Side-chain requirements of a minibinder against replication protein RepA

The site on replication protein RepA from a Thermococci archaeon posed a problem of mixed chemistry. Aromatic and aliphatic side chains on a target helix lay among charged groups, amides and available backbone, so a binder had to cover nonpolar surface without depriving polar atoms of partners. All structures and binding outcomes described here were computed, and none was measured in an assay.

Target sequence: MKRRRAAPREIGEIKANDVRVRLIGVVISRTGDGDLIIDDGTGQARIVGDEIPEVPLKAVVKVIGRVVQEDPPEIYAEIVKDISNINREYYKKLVKLRREVGV

Starting sequence of the 91-residue minibinder: NEEEEEEEEEEKKQEKEMMRLMKKLVSLAKKQKKYRRKLNKKGTEKDKKKLRRIRRQLRRYMDEFLEILLQQPEDEEEEEEKKKKKKKKKQ

Folding the sequences together gives this model.
Amino acid sequence: MKRRRAAPREIGEIKANDVRVRLIGVVISRTGDGDLIIDDGTGQARIVGDEIPEVPLKAVVKVIGRVVQEDPPEIYAEIVKDISNINREYYKKLVKLRREVGV
Amino acid sequence: NEEEEEEEEEEKKQEKEMMRLMKKLVSLAKKQKKYRRKLNKKGTEKDKKKLRRIRRQLRRYMDEFLEILLQQPEDEEEEEEKKKKKKKKKQ
Repeated sequence: MKRRRAAPREIGEIKANDVRVRLIGVVISRTGDGDLIIDDGTGQARIVGDEIPEVPLKAVVKVIGRVVQEDPPEIYAEIVKDISNINREYYKKLVKLRREVGV
Repeated sequence: NEEEEEEEEEEKKQEKEMMRLMKKLVSLAKKQKKYRRKLNKKGTEKDKKKLRRIRRQLRRYMDEFLEILLQQPEDEEEEEEKKKKKKKKKQ
């Protein structure tokens, strides 16, 4: 038996039996408590945790964490990484296309 | 400067591959729309199979595109677990 891995998920794909997930999304909001709201083209998720780094709005982040609830999706983050150095033009186009096709 | 030249060449290669994948994704999205319309009017089992194959290809190419975009196929869960094991040894 191998150790448990975070399942790669789109936000709209998070399942009842998911325990740990990896999400990638754009930060669309920050709360006063430091929580993030991210959007990946399939849904929006709240990211909570003890040590969420300061990331600007519109940053692209990779989140690995535990599913706290499915609806609305809430993730307790173990890792939040700012990956905004990627080509944002292509990422935005991918997100738009993903939303249009529903996969 | 050799490192800079290698990085520039790799970036051009990645950009070409992303452009190729995006063209495929757009084409497949148009095909998906076509077969969705066929199924709404007069869909056959062949049309259903084609739509499932198109959606599978869309997922595959989107995943491949995202992997190139992120340059990060590694599992950070395994890296974090290794750090925890090092802390235990220190005790």

The binder initially engaged the site with two helices. On the first, Met18, Met22 and Leu25 rested against target Tyr90, Lys93 and Leu97, respectively. The second laid Leu58, Met62, Phe65, Leu66, Leu69 and Leu70 along a surface running from target Val101 past Leu94 to Ile24. Binder Gln32, Arg36 and Arg55 hydrogen-bonded to the backbone near the target's C-terminus. Each mutant was built from and compared with the reference, the best design at that point. All edits refer to the binder.

(1) F65T/E76I/E78Q left predicted binding essentially unchanged. On the second helix, Phe65 had covered target Tyr90 and Leu94, whereas the smaller threonine reached only Leu94. Ile76 lost the glutamate's marginal contact with target Ile64, and position 78 had no lasting partner in either form. Binder Leu25 and Arg55 also lost packing, yet these losses appeared tolerable. The starting design remained the reference.

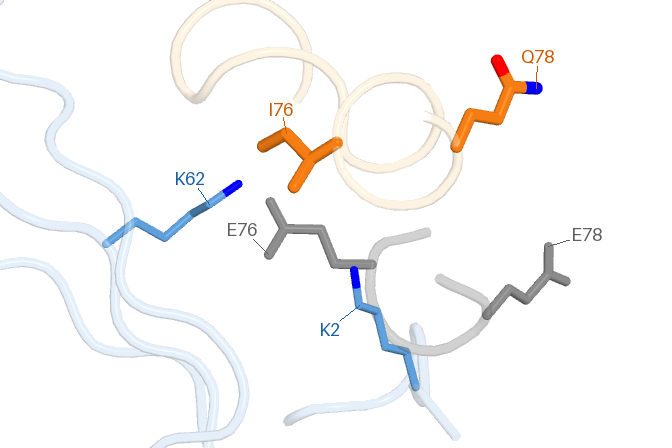
E76I/E78Q near target Lys2 and Lys62, with the old binder overlaid on the new pose, old side chains in gray, new ones in orange and target residues in blue. Here and below, any dashes link polar atoms that lie close in one sampled model; the text counts only contacts that most of the models share.

(2) V26Y was predicted to be neutral. The valine, on the first helix, had only grazed target Leu97, and the larger tyrosine packed against it. Binder Met22 meanwhile lost contact with target Lys93, so one gain may have offset one loss. The edit was not retained.

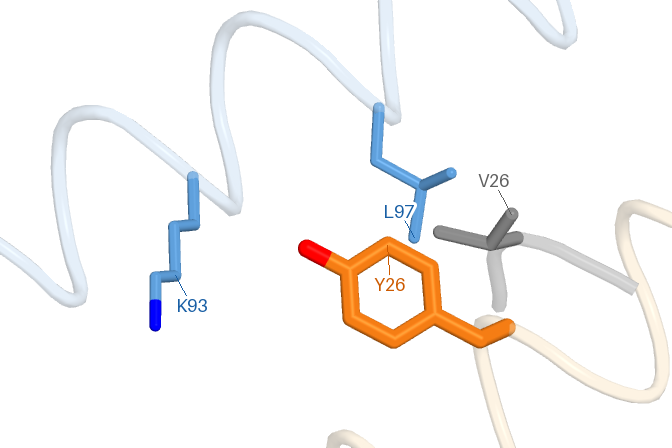
V26Y beside target Lys93 and Leu97.

(3) E76I/E81A was neither favored nor disfavored by the calculation. Both edits removed acids from the far end of the second helix, where Glu76 had brushed target Ile64 and Glu81 had no steady partner. Neither replacement engaged the target, suggesting that these charges mattered little in this pose. The reference stood.

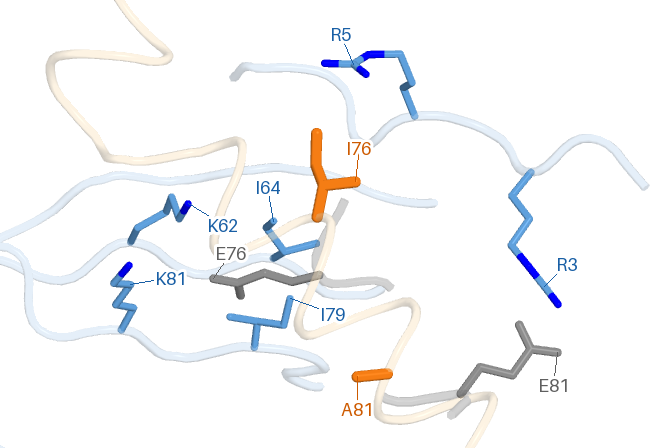
E76I/E81A with target Arg3, Arg5, Lys62, Ile64, Ile79 and Lys81.

(4) L69Y/Q72E/E81Y was expected to be a weaker binder and was discarded. Leu69 had nestled among target Asn87, Tyr90 and Tyr91, Gln72 had lain against target Lys81, and Glu81 had been free. The mutant could not be placed reliably, so its contacts were unknown. A rigid tyrosine may have fitted the leucine's space poorly, but that edit was not examined alone.

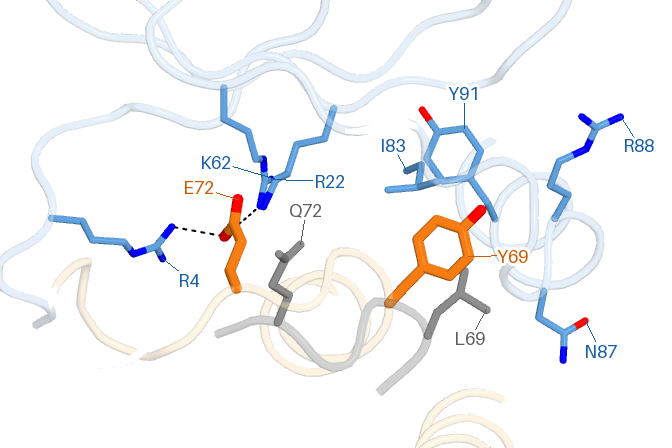
L69Y/Q72E with target residues including Ile83, Asn87 and Tyr91.

(5) For M22I/E74Q/E81D, predicted binding was reduced, and the reference was kept. Of the original residues, only Met22 had held a steady contact, against target Lys93. A shorter, β-branched isoleucine might follow a lysine's aliphatic stem less readily than flexible methionine does. The modelled pose was too uncertain to confirm this or to exclude the other edits.

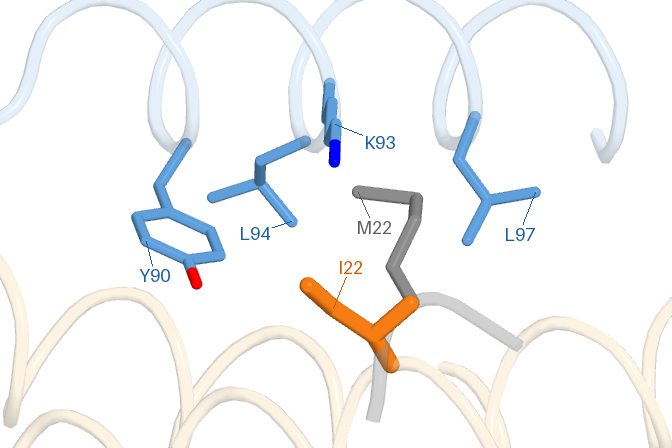
M22I with target Tyr90, Lys93, Leu94 and Leu97.

(6) M18Y/G43P/L66T was favored by the calculation and became the reference. Met18 had touched target Tyr90, whereas Tyr18 also covered Ile86 and Asn87 and hydrogen-bonded to the latter, consistent with a ring and hydroxyl suiting this partly polar patch. Thr66 gave up the leucine's packing on target Ile24, Tyr91 and Leu94, only skimming the last two and Arg98. Loop position 43 stayed out of contact. Elsewhere, binder Asp63 formed a salt bridge with target Arg98, and binder Glu15 and Met62 gained packing on target Ile86 and Val101, while binder Leu25 lost its contact. No single edit could be credited.

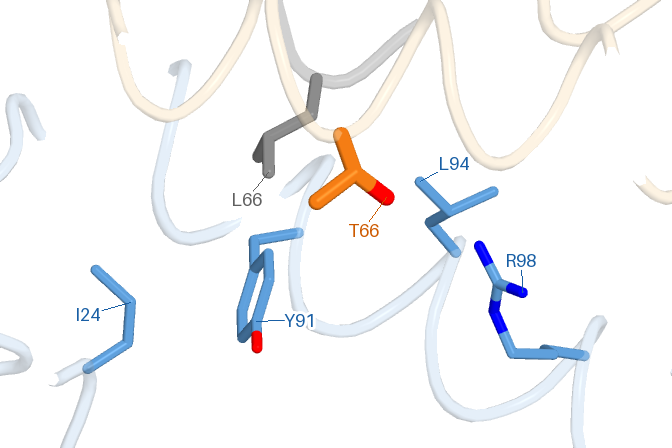
L66T with target Ile24, Tyr91, Leu94 and Arg98.

(7) E15V/L58M/E80R was predicted to be strongly deleterious and was dropped. Glu15 had rested on target Ile86 and Leu58 on target Val101, while Glu80 had scarcely reached target Ile79. No dependable pose emerged. Altered packing at two separate places may have unsettled the interface, although the charge reversal at position 80 could also have contributed.

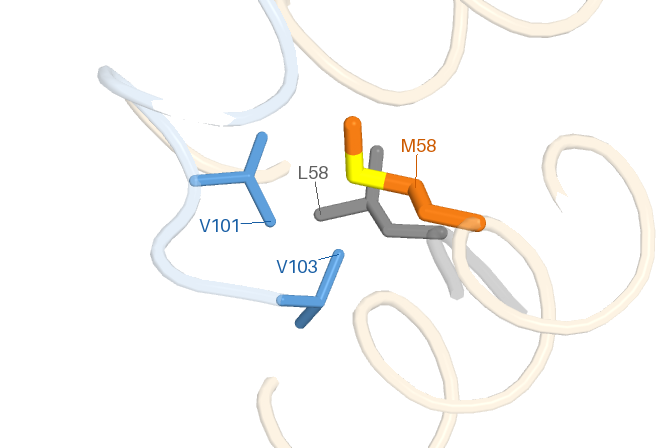
L58M beside target Val101 and Val103.

(8) The calculation disfavored E15W/E77Y/E80D, leaving the reference in place. Trp15 packed on target Tyr90, whereas the glutamate had lain on Ile86. Tyr77 and Asp80 lost their predecessors' faint contacts with target Ile64 and Ile79. The binder shifted, and a backbone hydrogen bond between its Leu69 and target Asn87 disappeared. Accommodating the bulky indole may have cost more than its packing returned.

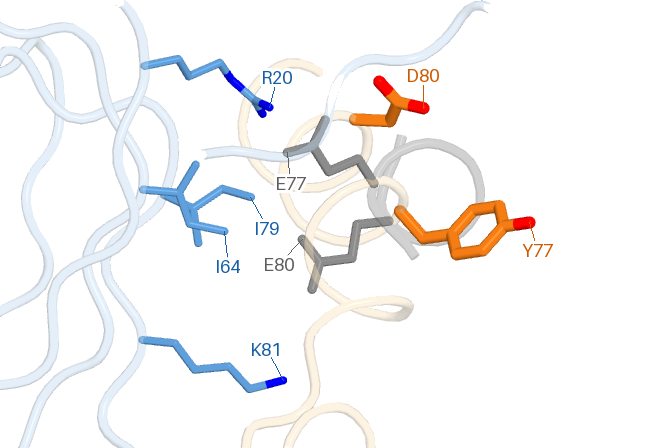
E77Y/E80D with target Arg20, Ile64, Ile79 and Lys81.

(9) F65T/E76I was expected to be a stronger binder and was carried forward. Thr65 again kept target Leu94 and released Tyr90, while Ile76 forfeited the salt bridges that Glu76 had by then formed with target Lys62 and Lys81. The pose shifted, and binder Glu15 hydrogen-bonded to target Tyr90 and binder Tyr18 to its backbone, in place of their contacts with target Ile86 and Asn87. Binder Met22 gained target Leu97. Removing the phenyl ring may have let the first helix settle around that tyrosine. The same edits, accompanied by E78Q, had been neutral in the first mutant, so their value probably depended on the surrounding sequence.

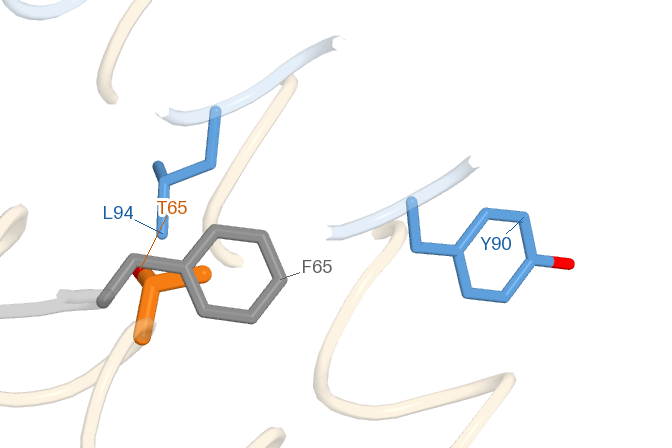
F65T beside target Tyr90 and Leu94.

(10) P73Q greatly improved predicted binding and gave the next reference. The proline had only grazed target Asn85. Glutamine packed against target Ile83, Asn85 and Ile86 and hydrogen-bonded to Asn85, taking over contacts from binder Leu70 and Gln72. Its methylenes and terminal amide seemed well matched to this mixed loop, and removing proline may also have regularized the second helix. Farther away, binder Arg59 paired with target Glu13, binder Arg55 bonded to the backbone of target Val103, and binder Met22 packed on target Lys93. Here the gain belonged to a single edit.

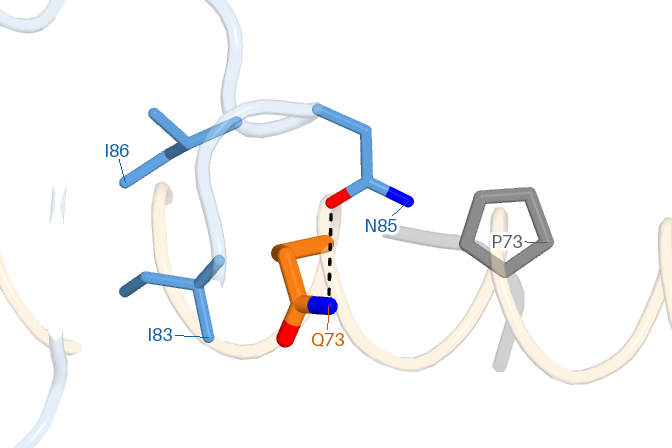
P73Q with target Ile83, Asn85 and Ile86, the old binder overlaid on the new pose.

(11) V26A/R36M/E67D was predicted to be deleterious and was not adopted. Ala26 lost a slight contact with target Leu97, and Asp67 preserved the glutamate's salt bridge with target Arg22. Met36, lacking a side-chain donor, could not replace the arginine's hydrogen bond to the backbone of target Val101, and binder Arg55 also released target Val103. Poorer anchoring of the target's C-terminus was a plausible, though unisolated, cause.

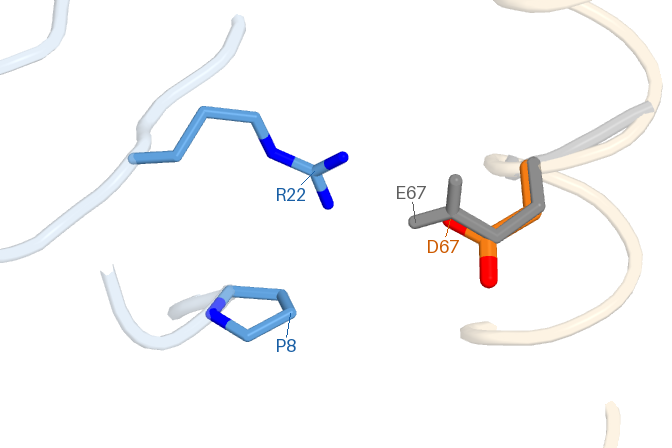
E67D with target Pro8 and Arg22.

(12) With M62W, predicted binding was reduced, and the reference was retained. Methionine had packed on target Leu97, Arg98 and Val101. Tryptophan exchanged Val101 for Leu94 and hydrogen-bonded to target Glu10. However, binder Arg55 lost its bonds to the backbone of target Val101 and Gly102, binder Thr66 lost a bond to target Arg98, and binder Arg59 came close to that like-charged arginine. The large ring apparently disturbed the surrounding polar network.

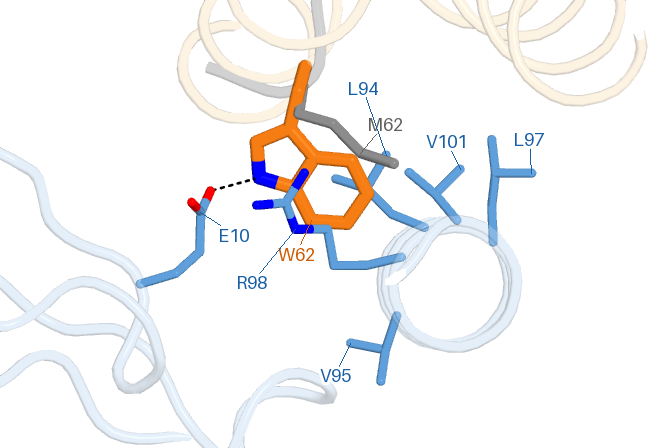
M62W with target Glu10, Leu94, Val95, Leu97, Arg98 and Val101.

(13) R59K/M62S/D63H was predicted to be beneficial and replaced the reference. Lys59 barely reached target Glu13, with which the arginine had formed a salt bridge. Ser62 traded methionine's packing for hydrogen bonds to target Glu10 and Arg98. Asp63 had by then lain close to the like-charged target Glu10, whereas His63 packed on target Arg9 and Glu13 and hydrogen-bonded to Glu13. Binder Met22 also gained target Leu94. Relieved repulsion and a hydroxyl able to both donate and accept bonds offered a joint explanation.

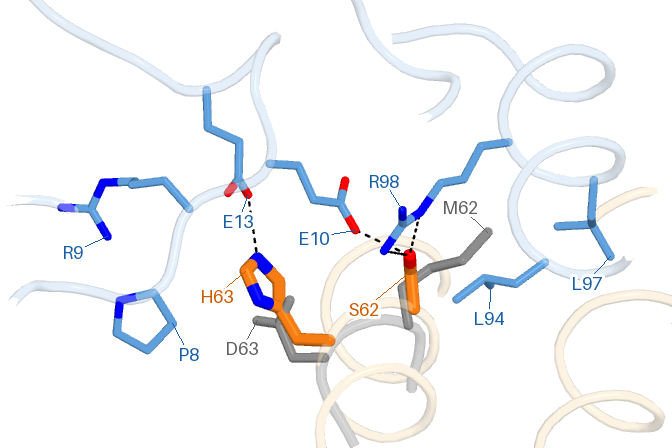
M62S/D63H with target residues including Arg9, Glu10, Glu13 and Arg98.

(14) S62T/H63R/T66Q was disfavored by the calculation and set aside. Thr62 packed on target Leu94 and Arg98 but lacked the serine's hydrogen bonds. Arg63 replaced the histidine's contacts with salt bridges to target Glu10 and Glu13, and Gln66 kept the bond to target Arg98 while adding packing on Ile24 and Leu94. Binder Leu58 gained target Val103, but binder Met22 and Arg36 released target Leu94 and Val101. Three larger side chains may have crowded this region, outweighing the new charge pairs.

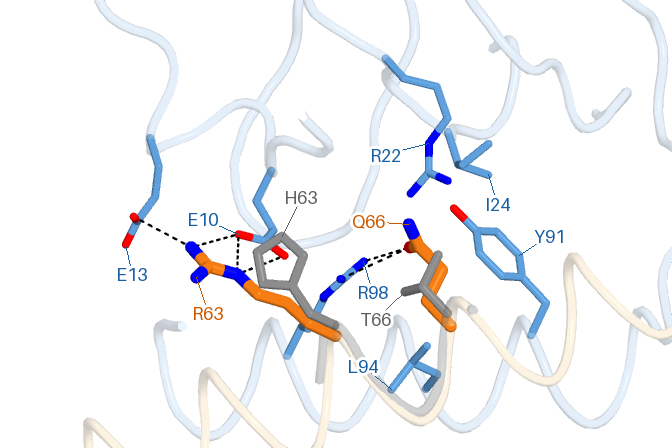
H63R/T66Q with target residues including Glu10, Glu13, Ile24, Leu94 and Arg98.

(15) M19V/E67L/L70V was expected to be a much weaker binder and was rejected. Val19 lost the methionine's contact with target Tyr90. Leu67 packed on target Ile24 but could not sustain the salt bridge with Arg22, and Val70 also withdrew from that arginine, keeping Ile24 and adding Ile83. Binder Ser62 and His63 lost their bonds to target Glu10 and Glu13. Scattered gains, including a bond from His63 to the backbone of target Asp40, apparently did not compensate for these polar losses.

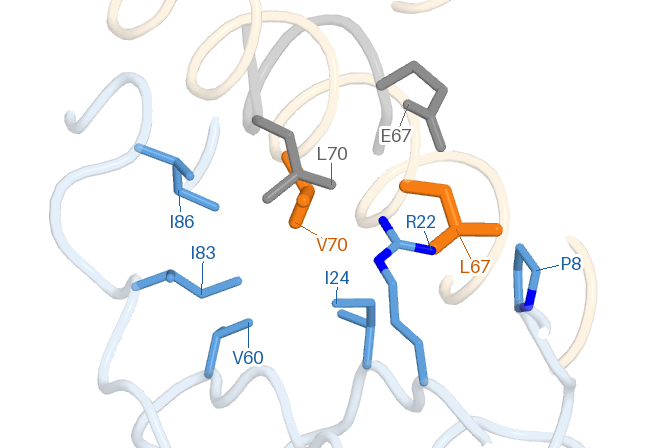
E67L/L70V with target Pro8, Arg22, Ile24, Val60, Ile83 and Ile86.

(16) E15L/Q32S/E67Q sharply reduced predicted binding and was not kept. Glu15 had hydrogen-bonded to target Tyr90, Gln32 had bonded to the backbone of target Val101, and Glu67 had paired with target Arg22. The edits respectively removed a polar group, shortened a donor and neutralized a charge. All three interactions may have suffered, but the pose was too uncertain to tell.

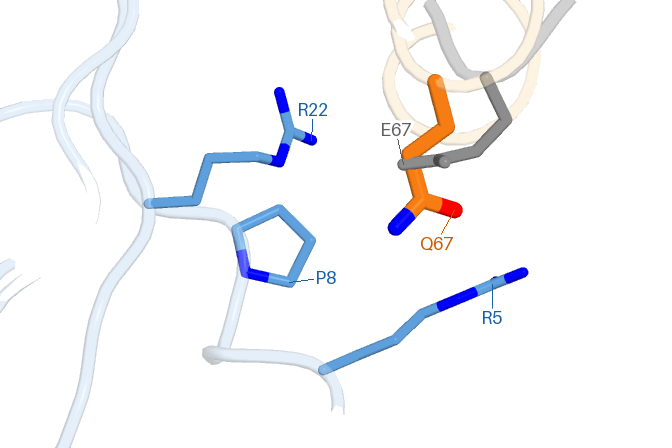
E67Q with target Arg5, Pro8 and Arg22.

The best design overall was the thirteenth mutant, which carried M18Y/G43P/R59K/M62S/D63H/F65T/L66T/P73Q/E76I. It was expected to be a much stronger binder than the starting design, and its interface was modelled with confidence.

Final sequence: NEEEEEEEEEEKKQEKEYMRLMKKLVSLAKKQKKYRRKLNKKPTEKDKKKLRRIRRQLKRYSHETTEILLQQQEDIEEEEEKKKKKKKKKQ

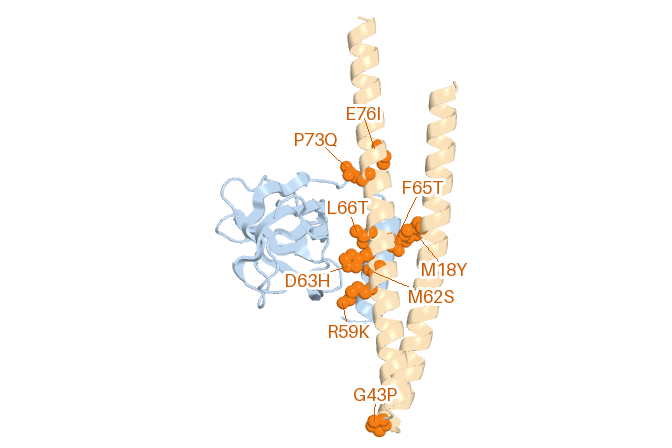
The whole final complex, with the target in pale blue, the binder in pale orange and side chains differing from the start as orange spheres.

The predictions favored a nonpolar core bordered by well-placed polar groups. Binder Tyr18, Met19, Met22, Leu25, Leu58 and Leu69 covered the target helix from Tyr90 to Val101, and binder Leu70 lay on target Arg22 and Ile24. The clearest individual preference was for glutamine over proline at binder position 73, facing target Ile83, Asn85 and Ile86. Evidence from combined edits supported a small hydroxyl at binder position 62 between target Glu10 and Arg98, histidine at 63 against target Glu13, and compact threonines at 65 and 66. It also supported keeping binder Glu15 beside target Tyr90, an acid at 67 opposite target Arg22, and long donors at 32, 36 and 55 for the target's C-terminal backbone. The calculations argued against tryptophan at binder position 62 and, less directly, against enlarging its neighbors or trading the bordering hydrogen bonds and the Arg22 salt bridge for nonpolar contact.